The target is ribonuclease HI from Acidobacteriota, an enzyme of the family that cleaves the RNA strand of RNA–DNA hybrids. The site spans several strands, neighbouring loops and the ends of two helices, and mixes charged side chains with hydrophobic ones.

Target sequence: MTGNELERVTLVCDGSSLKDPSGPGRRAAAVAILEFRGERKIIGRYLGSMTNQQAEIMAACLGLEALKEPCRVTVISDSEYLIRTMRGEYRQRANRELWRRLKRAAAPHQVTWTWTRGHAGHPLQEKCDRAARRIARAGRVDHDELQRILERDAAPSREGPSRG

The binder is a 118-residue nanobody, numbered sequentially along its chain rather than by an antibody scheme.

Starting sequence: QVQLVESGGGLVQAGGSLRLSCAASGSTFSTYSYGWYRQAPGKERELVAAIRRGGGSTYYADSVKGRFTISRDNAKNTVYLQMNSLKPEDTAVYYCAASRLPFFERYWGQGTQVTVSS

The two are predicted to dock like this:
């Protein structure tokens, strides 16, 4: 008996890269939200001058690298570049070092790469997008702000104790 | 909040067996996953075996499959690691860990030394 049944985790991730209004570079950021049985963790990082594509790869890396045990992971992103490349549908012509990092981060896990349409009202995708843009604009991570973004949507209220 | 106390380590000759115990106290025992990790001198701590929250599903590193068995006793709030056919490369400090979520930091015990002589 192998006994290798893995816990199921959802990873939603997004990257942002904005023109730097003060120079020729860019301001990029990556955000990942992990969810397991309704519990969530948000991770963000300012990336400095990276492209949108690089930020998208980094966002998946951040989420996978934060797992503390092998898992069955559904990675959800609105990046066709990220999702189709990891599905073997696009060739890896650039960003080889980042792709190696992502493959290493994914290796301990059973990963399903799932595309979702951006700005379609998916709550966690919209949270990732908002957080990534805020980090990129600020040039730094404000952890309290990330937590507030994660918690903004009200879960349906149960009006006091649900079970006593 | 979980407190973990390991026991059962010691010196054993290659081919021998040991049973490690991890007594858990604090939060509800059944809602946590438990794992045994090991760390040899100069190496990073590595997951050896885990037993999943709720259902008791198990995981084993390839290096120990077929030799080690993890189990849990809900009545005693205790997790066990049965180690058979021990090899010198199994020599390490073994740590019990408890986790409610796969992406939060774990609670750790203080560790128990296992030494396998050739």
């Amino acid at each position: 008996m192998t006994g290798n049944e893995l816990e199921r985790v959802t990873l939603v991730c997004d990257g942002s890269s904005l023109k730097d209004p003060s120079g020729p570079g860019r301001r990029a950021a990556a955000v990942a939200i992990l969810e397991f049985r309704g519990e969530r963790k948000i991770i963000g990082r300012y990336l400095g001058s990276m492209t949108n594509q690089q930020a998208e790869i980094m966002a998946a890396c951040l989420g996978l690298e934060a797992l503390k045990e092998p898992c069955r992971v559904t990675v959800i992103s609105d990046s066709e570049y990220l999702i189709r490349t990891m599905r073997g549908e696009y060739r890896q012509r650039a960003n080889r070092e980042l792709w190696r990092r992502l493959k290493r981060a994914a290796a301990p896990h059973q990963v399903t790469w799932t595309w979702t349409r951006g700005h379609a009202g998916h709550p966690l995708q919209e949270k990732c997008d908002r957080a990534a843009r805020r980090i990129a604009r600020a040039g730094r991570v404000d952890h309290d702000e990330l937590q507030r973004i994660l918690e903004r949507d009200a879960a349906p209220s149960r009006e006091g104790p649900s079970r006593g | 909040q979980v407190q973990l106390v390991e026991s059962g380590g010691g010196l054993v000759q290659a081919g021998g067996s040991l049973r490690l115990s991890c007594a858990a106290s604090g939060s509800t025992f059944s809602t946590y996953s438990y794992g045994w990790y090991r760390q040899a001198p100069g190496k990073e701590r590595e997951l050896v075996a885990a037993i999943r929250r709720g259902g008791g599903s198990t995981y084993y590193a390839d290096s120990v499959k077929g030799r080690f068995t993890i189990s849990r006793d809900n009545a005693k709030n205790t997790v066990y690691l049965q180690m058979n056919s021990l090899k010198p490369e199994d020599t390490a400090v073994y740590y019990c860990a408890a986790s409610r979520l796969p992406f939060f930091e774990r609670y750790w015990g203080q560790g128990t030394q296992v030494t396998v002589s050739s």

Every structure and binding outcome here comes from computation, with no experiment behind it. Each variant is built on and compared with the template, the best design so far.

## Variant 1

Changing serine 99 to histidine in CDR3 is predicted to weaken binding. Ser99 only grazes the target's Glu69, yet with histidine the complex cannot be modelled reliably. There may be too little room for a ring. The starting design remains the template.

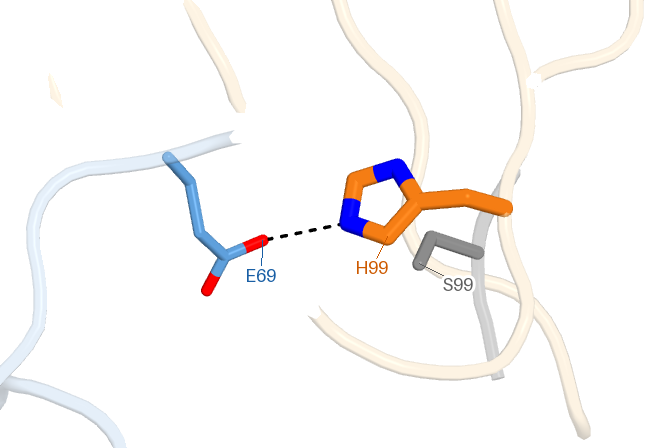
Serine 99 to histidine near the target's Glu69, with the old side chain gray, the new one orange and target residues blue. Each close-up shows one of several predicted models, with close polar atoms joined by dashes; some don't hold up in repeat predictions, and the text doesn't count them.

## Variant 2

With tyrosine 59 to lysine in CDR2, plus arginine 100 to tyrosine and phenylalanine 103 to lysine in CDR3, predicted affinity falls. In the template, Tyr59 rests on the target's Asn4 and Pro70, Arg100 forms a salt bridge with its Glu39, and Phe103 lies against a patch including its Leu34, Phe36 and Leu67.

No dependable binding mode emerges. Putting a charge on that hydrophobic patch could be costly, but so could either other substitution. None is kept.

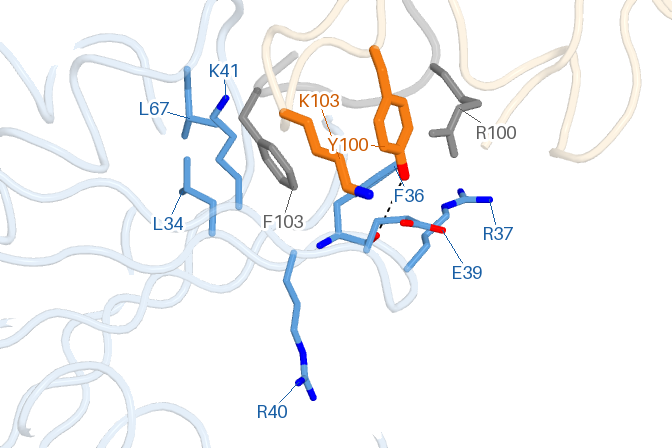
Phenylalanine 103 to lysine and arginine 100 to tyrosine, with the target's Leu34, Phe36, Glu39 and Lys41.

## Variant 3

Threonine 31 to alanine, in CDR1, leaves predicted affinity about level. Neither residue holds a lasting contact with the target, and the loss of packing between the binder's Ser57 and the target's Glu5 has no evident cost. The template keeps threonine.

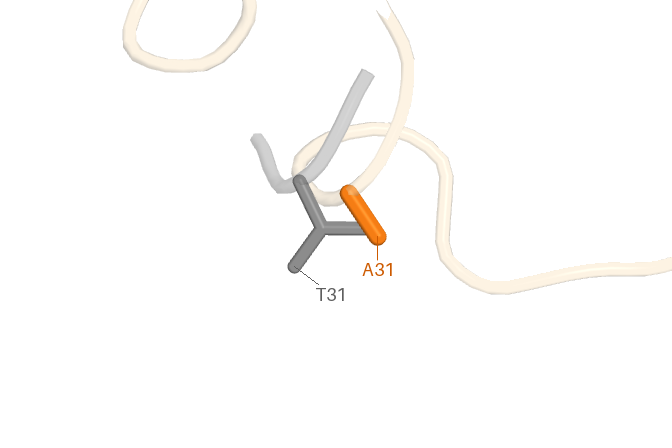
Threonine 31 to alanine, with no target residue near enough to draw.

## Variant 4

Arginine 52 to isoleucine, proline 102 to serine and phenylalanine 103 to arginine are together predicted to weaken binding. Arg52, in CDR2, lies against the target's Glu7. Pro102, in CDR3, nestles among the target's Val9, Phe36, Glu69 and Cys71 and makes a main-chain hydrogen bond with its Lys68.

The variant's placement is uncertain, and it is dropped. Turning two adjacent nonpolar residues polar may be responsible, though the three effects cannot be separated.

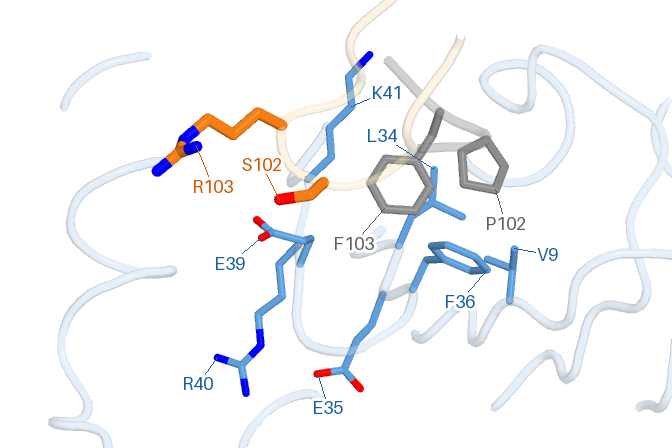
Phenylalanine 103 to arginine and proline 102 to serine, laid onto the template's pose beside the target's Val9, Leu34 and Phe36.

## Variant 5

On combining arginine 52 to serine, phenylalanine 103 to leucine and arginine 106 to leucine, predicted affinity rises sharply. Ser52 gives up the arginine's contact with the target's Glu7. Leu103 still covers the target's Leu34, Glu35 and Phe36, but lacks the phenylalanine's contacts with Arg40, Lys41 and Leu67. Leu106, in CDR3, stays against the target's Lys68 without the former hydrogen bond to its backbone.

The nanobody also shifts. Its framework Leu47 now meets the target's Pro108, its Ala50 meets Pro70, and its Tyr59 meets Ala107. Among the contacts lost is the salt bridge from the binder's Arg100 to the target's Glu39. Smaller side chains may let the binder settle onto more nonpolar surface, but no single substitution can claim the gain. All three enter the template.

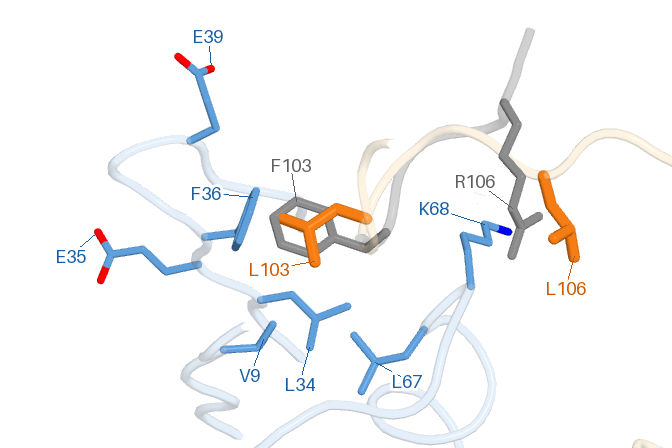
Phenylalanine 103 to leucine and arginine 106 to leucine, with the target's Leu34, Glu35, Phe36 and Lys68.

## Variant 6

Serine 33 to asparagine, glycine 55 to serine and proline 102 to alanine bring a steep fall in predicted affinity. In the new template, Ser33 of CDR1 hydrogen-bonds to the target's Glu69, Gly55 of CDR2 has no stable contact, and Pro102 fits against the target's Glu7, Val9, Phe36, Glu69 and Cys71.

The variant finds no convincing fit and is set aside. Alanine would fill less of the proline's space, although the other substitutions may contribute.

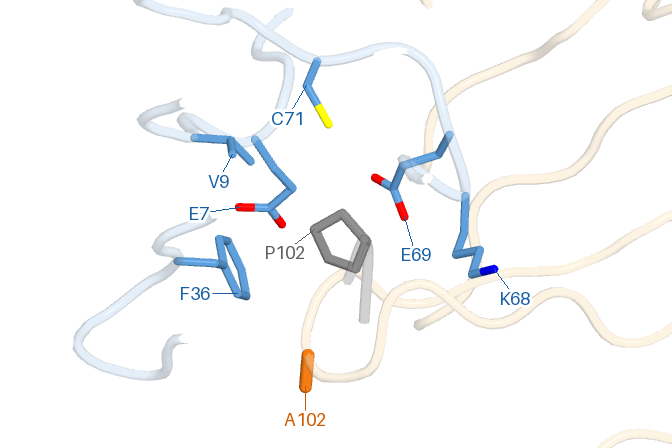
Proline 102 to alanine, laid onto the template's pose among the target's Val9, Phe36, Glu69 and Cys71.

## Variant 7

Glycine 54 to glutamate, glycine 56 to leucine and serine 99 to glutamine are predicted to weaken binding greatly. Neither CDR2 glycine touches the target consistently, whereas Ser99 now sits against the target's Lys68 and Glu69 and hydrogen-bonds to the latter.

The complex becomes uncertain. Glutamine may be too long for that close fit, and replacing glycines may strain the loop. The template stands.

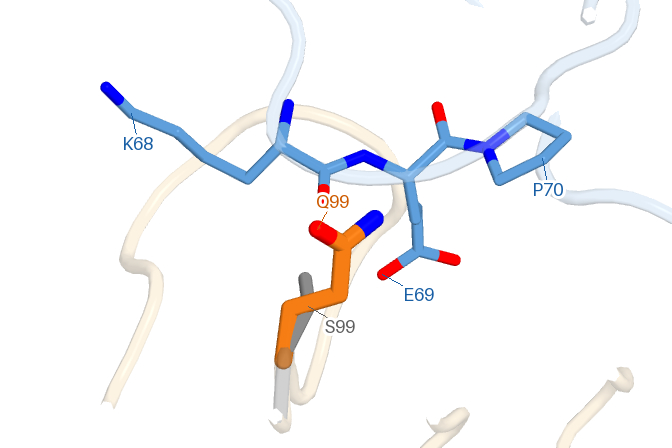
Serine 99 to glutamine, laid onto the template's pose by the target's Lys68, Glu69 and Pro70.

## Variant 8

Serine 33 to proline, alone, makes predicted affinity fall a long way. Proline still touches the target's Glu69 but cannot donate the serine's hydrogen bond. That loss is a plausible cause, as is proline's constraint on the backbone. Ser33 stays.

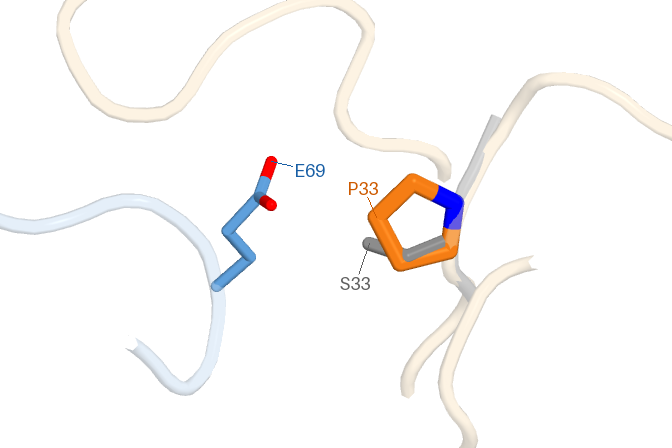
Serine 33 to proline beside the target's Glu69.

## Variant 9

For serine 57 to threonine, tyrosine 59 to threonine and serine 99 to threonine, the predicted result is much weaker binding. Ser57, in CDR2, only brushes the target's Gly3 and Leu6, while Tyr59 lies on its Ala107 and Pro108.

No trustworthy complex is obtained, and the variant is discarded. Threonine probably cannot replace the tyrosine's broad ring. At position 99 it keeps a hydroxyl, but its added methyl could crowd the approach to the target's Glu69.

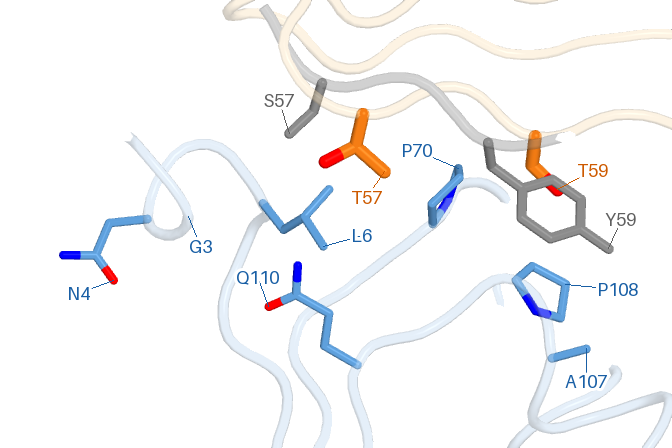
Serine 57 to threonine and tyrosine 59 to threonine, near the target's Leu6, Pro70, Ala107 and Pro108.

## Variant 10

Glycine 56 to glutamate is predicted to weaken binding severely. Gly56 has no regular target contact, so lost contacts do not explain why the variant has no settled position. The CDR2 turn may need glycine's flexibility or small size, which would also fit the leucine in variant 7. Glycine is retained.

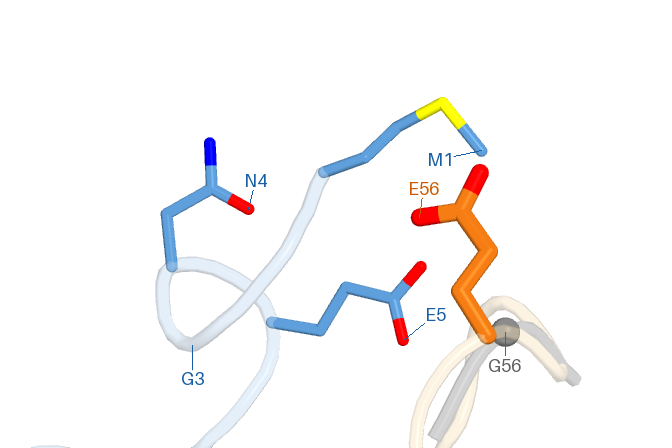
Glycine 56 to glutamate near the target's Met1, Gly3, Asn4 and Glu5.

## Variant 11

With proline 102 to isoleucine, predicted affinity drops heavily. Isoleucine is hydrophobic enough for the target's Val9 and Phe36, yet no clear binding mode survives. Proline's compact ring, or the way it sets the loop for the main-chain bond to the target's Lys68, seems to matter. The substitution is not kept.

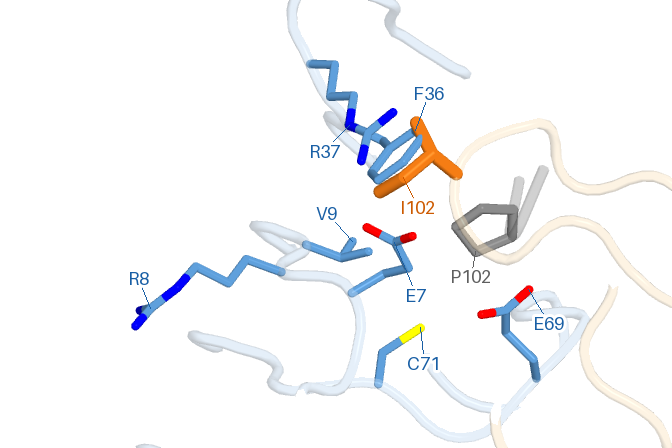
Proline 102 to isoleucine, laid onto the template's pose beside the target's Val9, Phe36 and Cys71.

## Variant 12

Serine 33 to histidine, proline 102 to tyrosine and phenylalanine 104 to asparagine are predicted to weaken binding markedly. They replace the hydrogen-bond partner of the target's Glu69, the ring beside its Val9 and Phe36, and a CDR3 aromatic that rests on its Glu39. The arrangement is too uncertain to assign blame, and the template is unchanged.

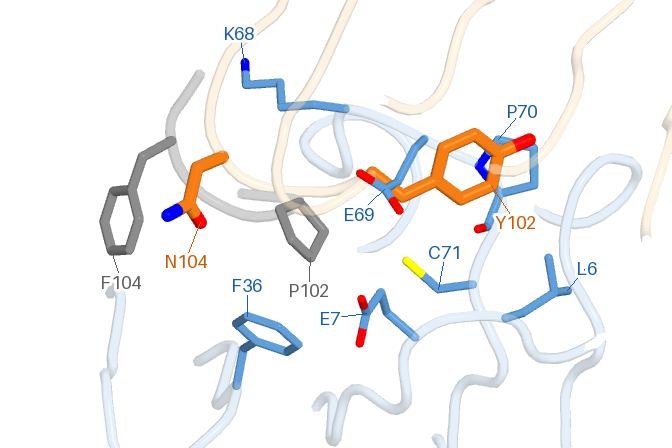
Proline 102 to tyrosine and phenylalanine 104 to asparagine, laid onto the template's pose near the target's Phe36, Lys68 and Glu69.

## Variant 13

Proline 102 to tyrosine by itself also lowers predicted affinity greatly. The proline's close packing gives way to an ill-defined complex, so this substitution could suffice to explain variant 12. An aromatic ring is evidently no replacement, even next to the target's Phe36. Pro102 remains.

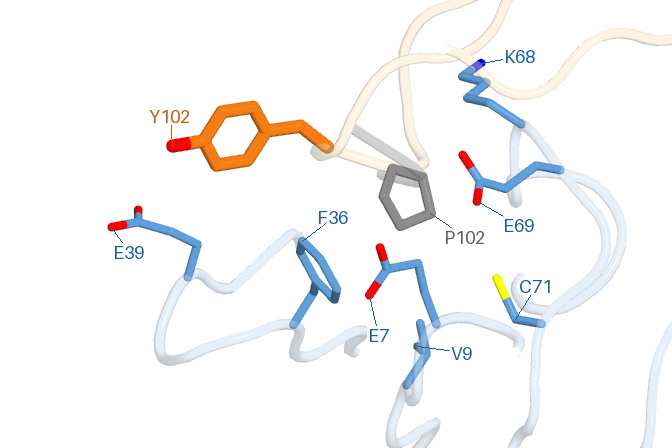
Proline 102 to tyrosine, laid onto the template's pose among the target's Glu7, Val9, Phe36 and Glu69.

## Variant 14

After proline 102 to serine, predicted affinity again falls far, and the binder cannot be placed with confidence. Small, branched and aromatic replacements have now each fared badly alone. This points to proline's particular shape and backbone restraint beside the target's Val9, Phe36 and Lys68, more than to size. The template keeps it.

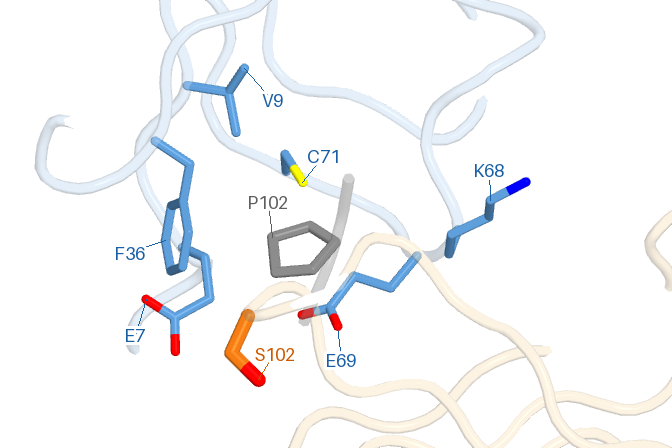
Proline 102 to serine, laid onto the template's pose with the target's Val9, Phe36, Lys68 and Cys71.

## Variant 15

Serine 52 to isoleucine makes little difference to predicted binding. Where serine has no steady partner, isoleucine reaches the target's Glu5, Leu6 and Pro70. The binder's Ser57 also gains a hydrogen bond to the target's Glu5, and its Tyr59 touches the target's Met1. The contacts do not explain why these additions bring no benefit. Ser52 is kept.

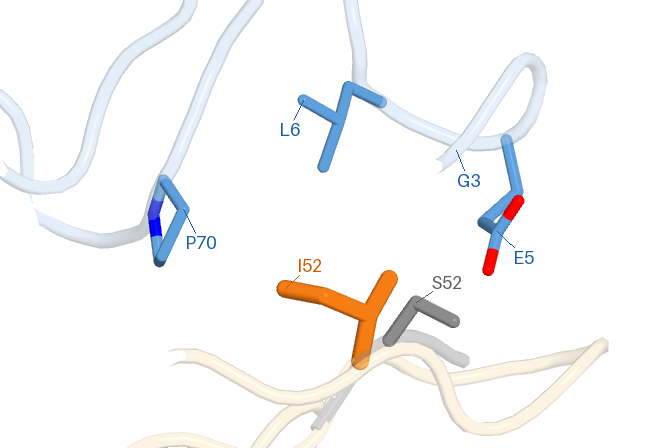
Serine 52 to isoleucine, with the target's Glu5, Leu6 and Pro70.

## Variant 16

Glycine 54 to methionine is predicted to strengthen binding. Glycine makes no lasting contact, whereas methionine lies against the target's Glu5. The binder's Ser52 now touches that glutamate too, and the backbone of its Gly55 hydrogen-bonds to it. In CDR3, Leu103 gains contact with the target's Val9.

A flexible, uncharged side chain may help CDR2 close around the target's Glu5, where the glutamate tried in variant 7 would bring a like charge. Met54 joins the template.

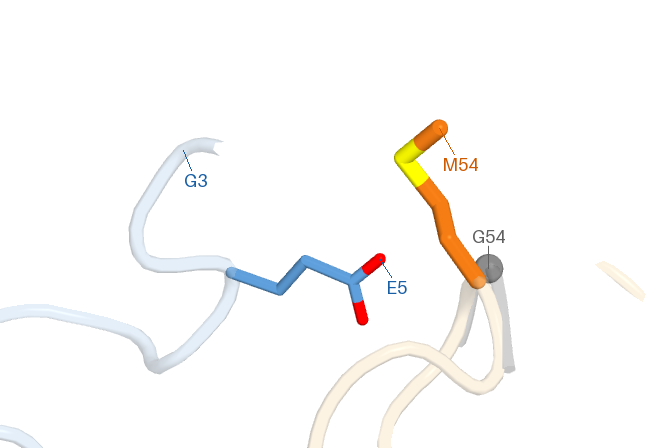
Glycine 54 to methionine beside the target's Gly3 and Glu5.

## Variant 17

With leucine 101 to histidine, in CDR3, predicted affinity rises. Leucine only skims the target's Phe36, Lys68 and Glu69. Histidine rests against the target's Phe36 and Glu39 and hydrogen-bonds to Glu39, so a polar ring seems well suited to this pairing of aromatic and acidic neighbours.

Nearby, the binder's Leu103 gains the target's Arg40 and loses Val9, while its Pro102 loses the target's Glu7 and Cys71. His101 is carried forward.

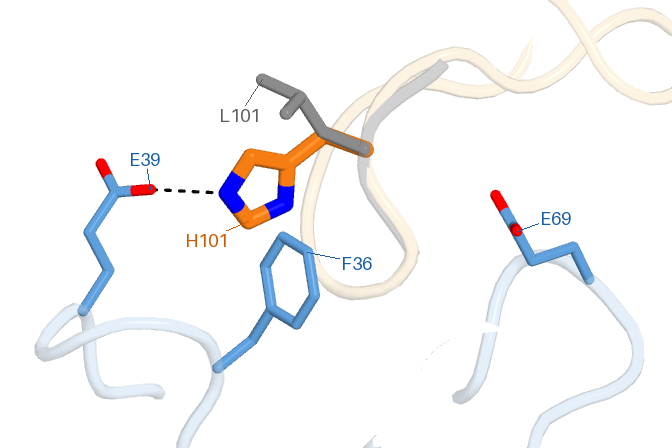
Leucine 101 to histidine, with the target's Phe36, Glu39 and Glu69.

## The resulting design

Variant 17 is the best design overall, with a confidently modelled interface and far higher predicted affinity than the start. It carries Ser52, Met54, His101, Leu103 and Leu106.

Final sequence: QVQLVESGGGLVQAGGSLRLSCAASGSTFSTYSYGWYRQAPGKERELVAAISRMGGSTYYADSVKGRFTISRDNAKNTVYLQMNSLKPEDTAVYYCAASRHPLFELYWGQGTQVTVSS

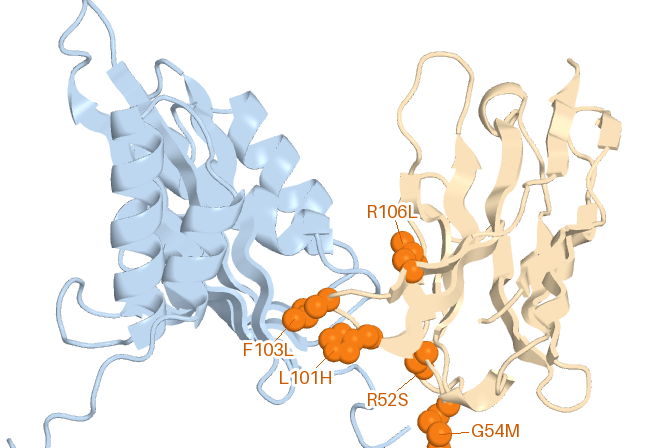
The whole final complex, with the target pale blue, the binder pale orange and side chains that differ from the start as orange spheres.

## What the target wants

The predictions favor a CDR3 fitted around the target's Phe36. Pro102 packs there and against the target's Val9, with a main-chain bond to Lys68. His101 supplies a ring and a hydrogen bond to the target's Glu39, and Leu103 covers its Leu34 and Phe36. The binder's Phe104 and Leu106 lie against the target's Lys41 and Lys68, respectively. The leucines arrived together with Ser52, so their individual value is unresolved.

The target's acidic residues are best met, in these models, by compact hydrogen-bond donors and a salt-bridging arginine. The binder's Ser99 bonds to Glu69, and its Arg53 pairs with Glu7 and Glu69. CDR2 surrounds the target's Glu5 with Ser52 and backbone bonds from positions 54 to 57, while Met54 adds packing. The binder's Leu47, Ala50 and Tyr59 provide nonpolar cover for the target's Pro70, Ala107 and Pro108.

The predictions argue most clearly against replacing Pro102, and also against proline at 33, glutamate at 56 and histidine at 99. Other enlargements at 99 and positive charge at 103 look unfavorable, though they were tried only in combinations. Alanine at 31 and isoleucine at 52 appear tolerated, with no predicted gain.